# Mutating a minibinder against the small subunit of nitrite reductase

The target is the small subunit of NADH-dependent nitrite reductase, or possibly one domain of it. The binding site combines strands, loops and short stretches of helix, and the starting design was a helical minibinder of 66 residues. All structures and binding outcomes described here were computed, not measured.

Target sequence: MKARTRWDVVCTVEDLVPDSGIAVWTKDGPVAVFYLPHRLPALFAVSHTDPFSGSNVLARGITGDVGGEPVVASPLYKQHFSLRSGVCLEDDGVQVRTYPVLLDGDRILLELPVSADQMDTQAA

Starting binder sequence: VRAERVAKIVIRVLQDAMREAMETTDDPGEIRAIHARRAAEKGLNPDAFLRWVFLGEEIPPADFFN

This is the structural model for those sequences.
């Protein structure tokens, strides 16, 4: 990856909702964090923004499993996005951004890009 | 982060509405109606809940109960 990233704490375990997403607001925009307690891994993060509507709604979508693939369906029109790859199952030319997610103690971390301001001393 | 910490009741209503809608219909109008009805049953403002779920509006906590 050419862009620099770092791990930022975005929420705690207490914020997670089983079989559902929560929205967290990050420096990279809104992110939907999903907790699927019956899977390994159990945590997934994708952009909260629905690319079809432009609305920040994906954390409020319907989680599911299509052929073993963890997915979320948008709340109204039910386009399905892989929680692993971000690819839309109905239109593979459409993809939401995914984020690596970790649990460290009771903290939930996302790997987020470092802003240009934060990179100016290192990249230049 | 604030929206997901506001009230477990709002998220519970969402989960119940999604489950009912998934079992009942794929029609957007009916999906909205199910969400509005369940919100109202739990004392939430149905219009505020629908805007939060389907339009992604940030709803101040007090406005869910107006």
């Amino acid at each position: 990856m050419k862009a620099r990233t770092r791990w930022d704490v975005v929420c705690t375990v207490e914020d997670l909702v089983p079989d559902s997403g929560i929205a967290v607001w990050t420096k990279d925009g809104p992110v939907a964090v999903f907790y699927l307690p019956h899977r390994l891994p159990a945590l997934f993060a994708v952009s909260h923004t629905d690319p079809f509507s432009g609305s920040n709604v994906l954390a409020r979508g319907i989680t599911g499993d299509v052929g073993g693939e963890p997915v979320v369906a948008s709340p109204l029109y039910k386009q399905h996005f892989s929680l692993r790859s971000g690819v839309c199952l109905e239109d593979d030319g459409v993809q939401v951004r995914t984020y690596p997610v970790l649990l460290d103690g009771d903290r939930i971390l996302l790997e987020l890009p470092v802003s240009a301001d934060q990179m100016d001393t290192q990249a230049a | 982060v604030r929206a997901e910490r506001v009230a477990k009741i709002v998220i519970r209503v969402l989960q119940d509405a999604m489950r009912e809608a998934m079992e009942t219909t794929d029609d957007p109008g009916e999906i909205r109606a199910i969400h509005a009805r369940r919100a109202a049953e739990k004392g939430l403002n149905p219009d505020a809940f629908l805007r939060w779920v389907f339009l992604g509006e940030e709803i101040p906590p007090a406005d869910f109960f107006n």

At the outset, the binder's first helix lay against target V17, P18 and R60 to I62. Its second helix met target L76 and Y77, and its third met target R60, P75 and L76. Each trial made one mutation in the best design so far and was compared with that design.

## Trial 1: L to W at position 14

Predicted binding was greatly reduced by L to W at position 14. Binder L14, in the first helix, had packed against target R60, whereas the tryptophan variant had no reliable pose. The large indole ring may not have fitted, and leucine stayed.

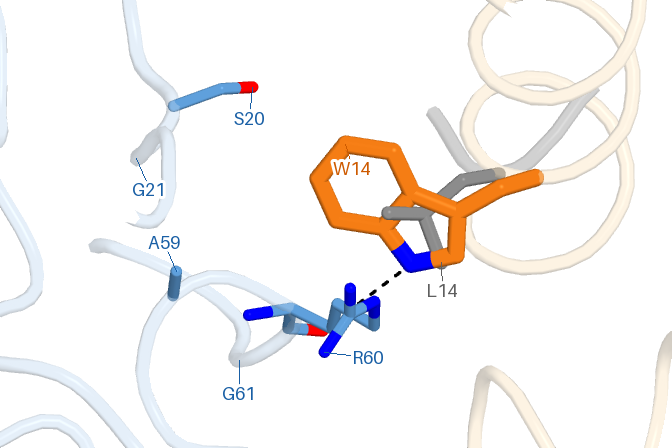
L to W at position 14 near target S20, R60 and G61, with the old side chain gray, the new one orange and target residues blue. These views use one predicted model apiece and draw its polar contacts as dashes; the text follows the consensus of the predictions, so the two can differ.

## Trial 2: V to Y at position 53

With V to Y at position 53, the design was far inferior by the score. Binder V53, in the third helix, had only grazed target V57, R60 and P75. The tyrosine variant could not be placed with confidence, suggesting that light contact did not mean room for a ring. Valine was retained.

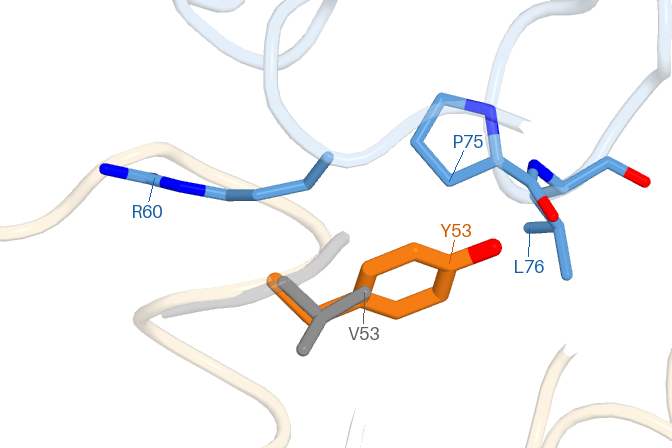
V to Y at position 53, overlaid on the earlier pose, with target R60, P75 and L76.

## Trial 3: G to W at position 56

G to W at position 56 sharply reduced predicted binding. Binder G56 sat in a loop at the edge of contact with target N56, V57 and R60, and its replacement left no dependable pose. Tryptophan may have crowded the target or disfavored a backbone shape open to glycine. The starting design remained the best so far.

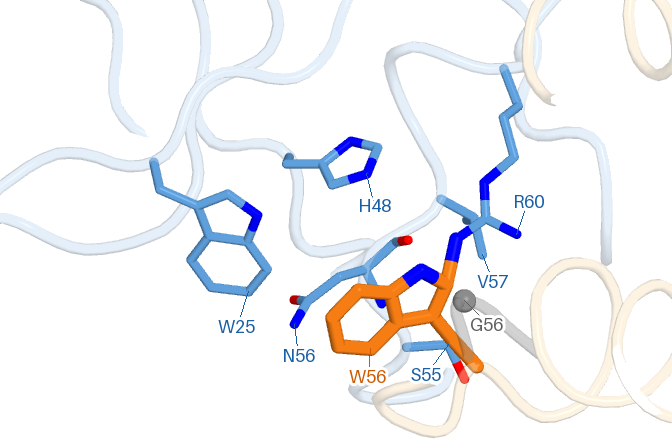
G to W at position 56 beside target N56, V57 and R60.

## Trial 4: A to S at position 21

A to S at position 21 greatly improved predicted binding. Both side chains, in the first helix, made only marginal contact with target K78, so local contacts did not explain the gain.

Elsewhere, binder V1 now packed against target V10 and T26, and binder R2 formed a backbone hydrogen bond with the backbone of target W25. Binder Q15 lost its hydrogen bond to target P18, and binder M18 its packing on target G61. The newly engaged N-terminus may have outweighed these losses. S21 was carried forward.

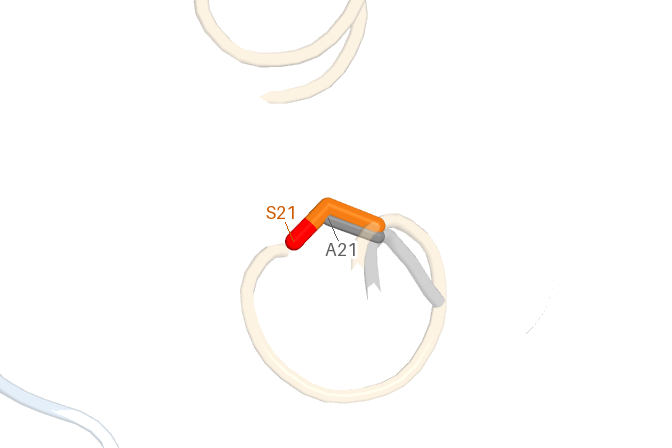
A to S at position 21, with no target residue near enough to be drawn.

## Trial 5: V to I at position 53

The design with V to I at position 53 was much inferior by the score. Isoleucine packed against target P75, which valine had merely brushed, and binder Q15 regained its bond to target P18. These added contacts did not account for the decline, though even one extra carbon may have strained the fit. Valine stayed.

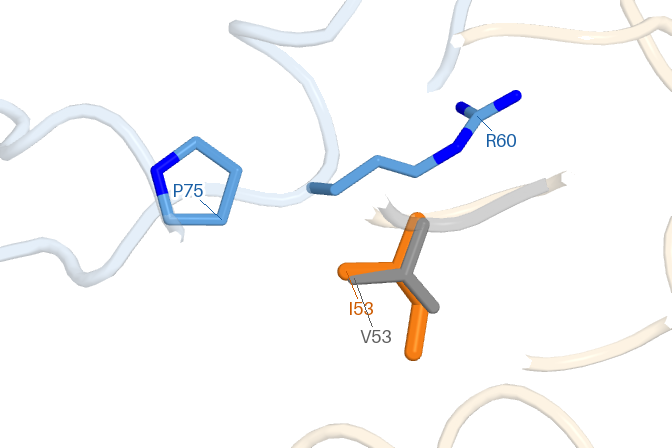
V to I at position 53 next to target R60 and P75.

## Trial 6: A to V at position 3

Predicted binding was essentially unchanged by A to V at position 3. In the binder's N-terminal loop, alanine had skimmed target V10, C11, A23 and V24. Valine packed against target C11 and D15, but binder V1 lost contact with target T26. The gain and loss may have canceled, and the mutation was not kept.

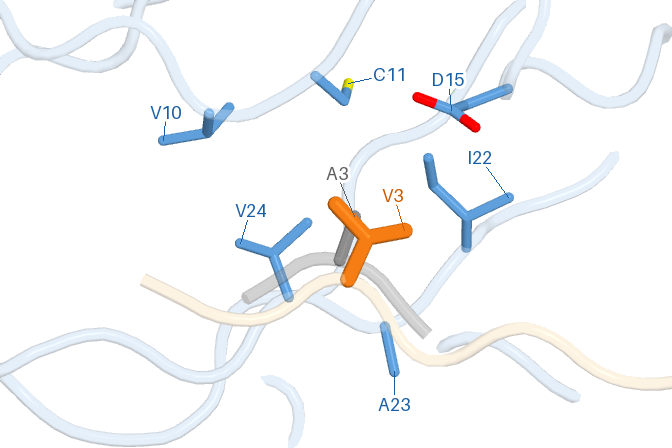
A to V at position 3 among target V10, C11, D15, A23 and V24.

## Trial 7: R to I at position 2

R to I at position 2 reduced predicted binding. The backbone hydrogen bond to target W25 survived, but packing against that residue did not. Arginine's long, flat-ended side chain can lie along an aromatic ring, which the shorter, branched isoleucine probably could not reach. R2 was retained.

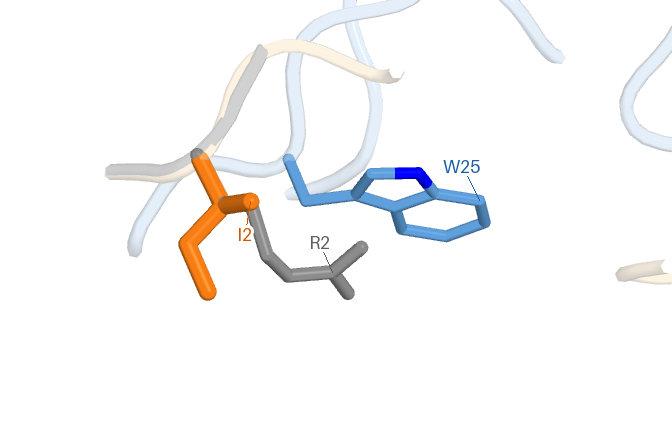
R to I at position 2 beside target W25.

## Trial 8: W to D at position 52

W to D at position 52 gave a design far inferior by the score. Binder W52, in the third helix, had packed against target R60, and the aspartate variant had no trustworthy pose. An opposite charge was apparently no substitute for a broad aromatic surface, which may also have supported the binder's fold. Tryptophan stayed.

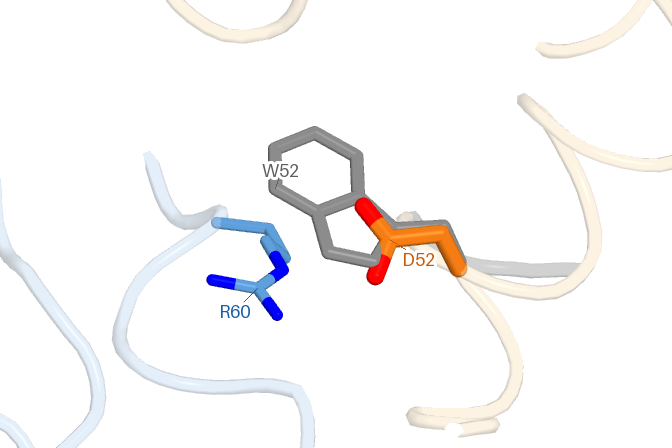
W to D at position 52, overlaid on the earlier pose, with target R60.

## Trial 9: I to T at position 31

After I to T at position 31, the design was superior by the score. Threonine preserved the second helix's packing against target L76 and added a hydrogen bond to target K78. Its methyl and hydroxyl groups plausibly suited a spot between a hydrophobic residue and a charged one.

Binder M18 also regained target G61, and binder M22 packed against target A73 and K78, while binder D26 lost its salt bridge to target K78. T31 joined S21 in the best design so far.

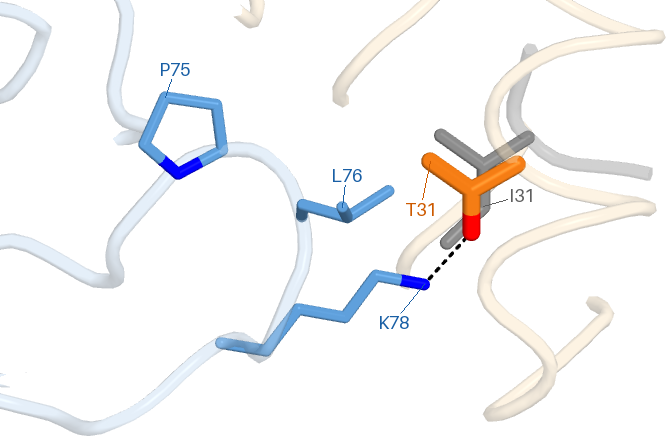
I to T at position 31 near target P75, L76 and K78.

## Trial 10: Q to E at position 15

Predicted binding was heavily reduced by Q to E at position 15. In the best design so far, binder Q15 in the first helix again hydrogen-bonded to the backbone of target P18, but the glutamate variant had no convincing pose. Glutamate cannot ordinarily donate a hydrogen bond to a carbonyl, and nearby target D19 may have repelled it. Glutamine was kept.

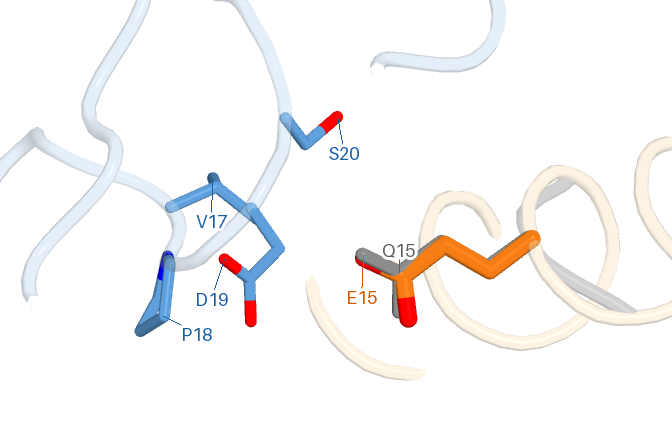
Q to E at position 15, overlaid on the earlier pose, with target V17, P18, D19 and S20.

## Trial 11: M to N at position 18

M to N at position 18 improved predicted binding. Methionine, in the first helix, had packed against target G61, I62 and P75. Asparagine still packed on target I62 and hydrogen-bonded to the backbone of target R60 and G61, although binder M22 lost contact with target A73. A short amide probably satisfied this exposed backbone better than a hydrophobic chain could. N18 was carried forward.

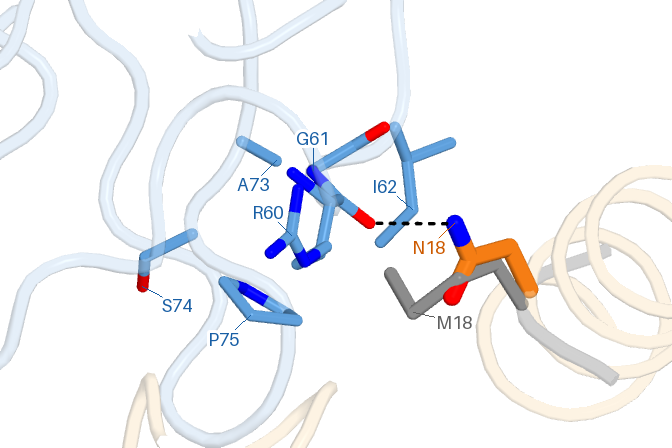
M to N at position 18 beside target R60, G61, I62 and P75.

## Trial 12: D to E at position 26

D to E at position 26 left predicted binding about the same. Both acids, in the loop after the first helix, made only glancing contact with target K78. The longer side chain did not restore the earlier salt bridge, and aspartate stayed.

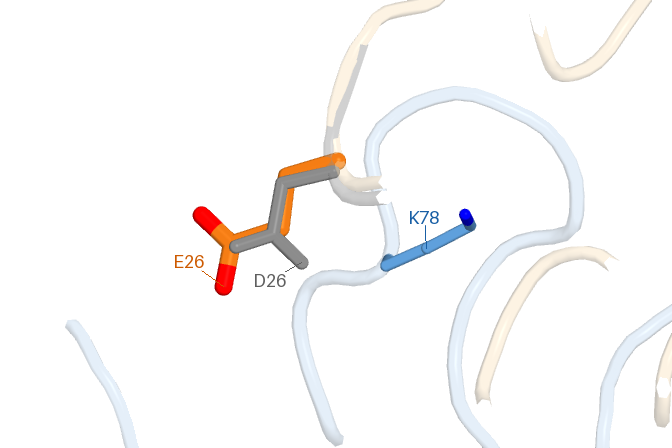
D to E at position 26 near target K78.

## Trial 13: L to Q at position 55

With L to Q at position 55, the design was comparable by the score. Either side chain, in the third helix, only brushed target S55 and V57, so polarity seemed to matter little here. Binder I11 picked up packing against target V17 without evident benefit. Leucine was retained.

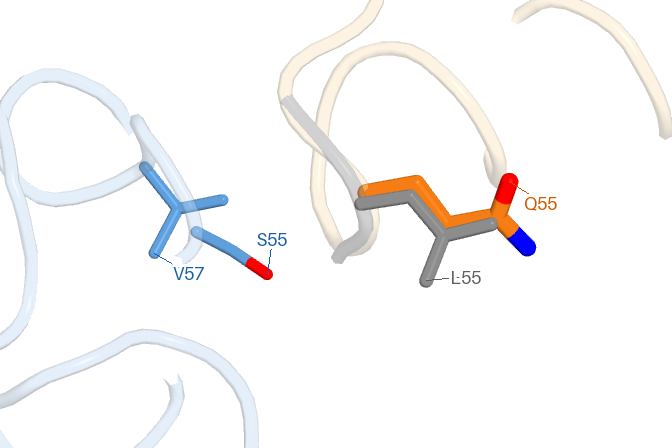
L to Q at position 55 near target S55 and V57.

## Trial 14: E to Y at position 4

The design carrying E to Y at position 4 was inferior by the score. Binder E4, in the N-terminal loop, had packed against target A23, hydrogen-bonded with it backbone to backbone, and formed a salt bridge with target R60. Tyrosine kept only the backbone bond. The lost charge pairing and packing were the likely cost, and glutamate stayed.

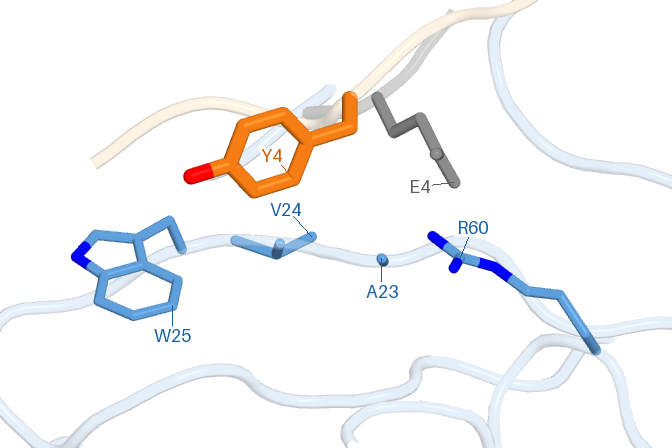
E to Y at position 4 with target A23, W25 and R60.

## Trial 15: V to S at position 53

V to S at position 53 greatly reduced predicted binding. Valine by now packed against target P75, which serine scarcely reached. The N-terminus also loosened: binder V1 lost target V10, and binder R2 and E4 lost their backbone bonds to target W25 and A23. With tyrosine and isoleucine also disfavored, the position seemed to need a hydrophobic group of just valine's size, and valine remained.

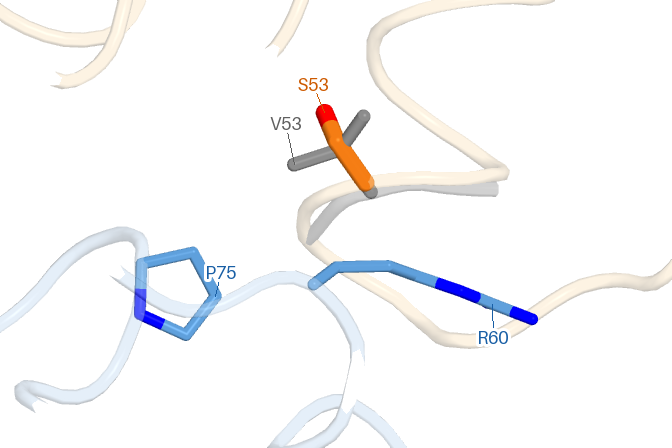
V to S at position 53 next to target R60 and P75.

## Trial 16: L to R at position 14

L to R at position 14 made the design far inferior by the score. Arginine still packed against target R60 and added a hydrogen bond to target S20. Binder I11 gained packing on target V17, and binder E58 a salt bridge to target R60, but the same N-terminal contacts vanished as in the previous trial. Like tryptophan, arginine may have been too large here, and it also put like charges side by side. Leucine stayed.

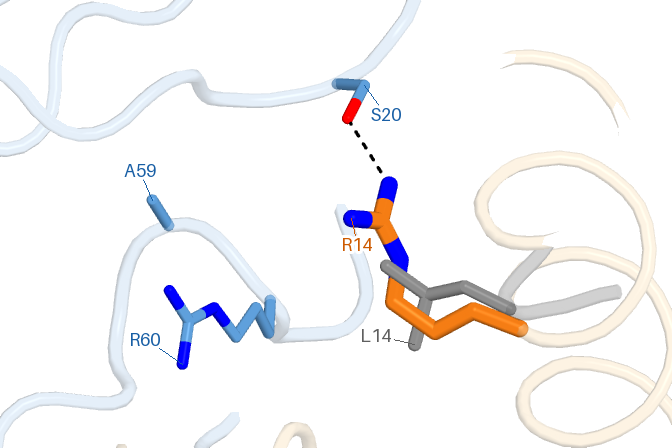
L to R at position 14 near target S20, A59 and R60.

## The resulting design

The best design overall came from trial 11 and combined A to S at position 21, I to T at position 31 and M to N at position 18. It was far superior to the start by the score, with a confidently predicted interface.

Final binder sequence: VRAERVAKIVIRVLQDANRESMETTDDPGETRAIHARRAAEKGLNPDAFLRWVFLGEEIPPADFFN

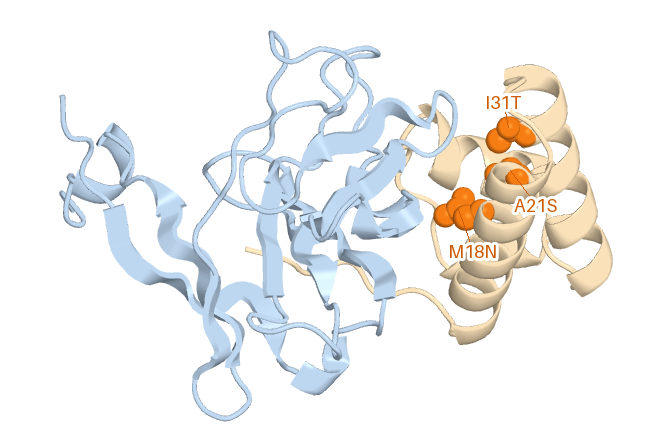
The whole final complex, with the target pale blue, the binder pale orange and the side chains that differ from the start as orange spheres.

## What the predictions favor for this target

Around target R60, the predictions favor compact hydrophobic packing from binder L14, an aromatic surface from W52 and a negative charge from E4. The neighboring target backbone suits a small amide at binder position 18, while target P18 suits a neutral hydrogen-bond donor such as binder Q15.

At target P75 and L76, the favored arrangement is a snug valine at binder position 53 and a threonine at 31 that also reaches target K78. Binder P28, R32 and F54 pack here too, though they were not varied. Serine is preferred to alanine at binder position 21, perhaps indirectly. The binder's N-terminus is best kept paired with the target strand at A23 and W25, with a long side chain such as R2 against the tryptophan.

The predictions disfavor bulky residues at binder positions 14, 53 and 56, even slight enlargement or a small polar residue at 53, and acids at 15 or 52. The mutations tried at positions 3, 26 and 55 made little difference, and an added contact alone was no guarantee of better predicted binding.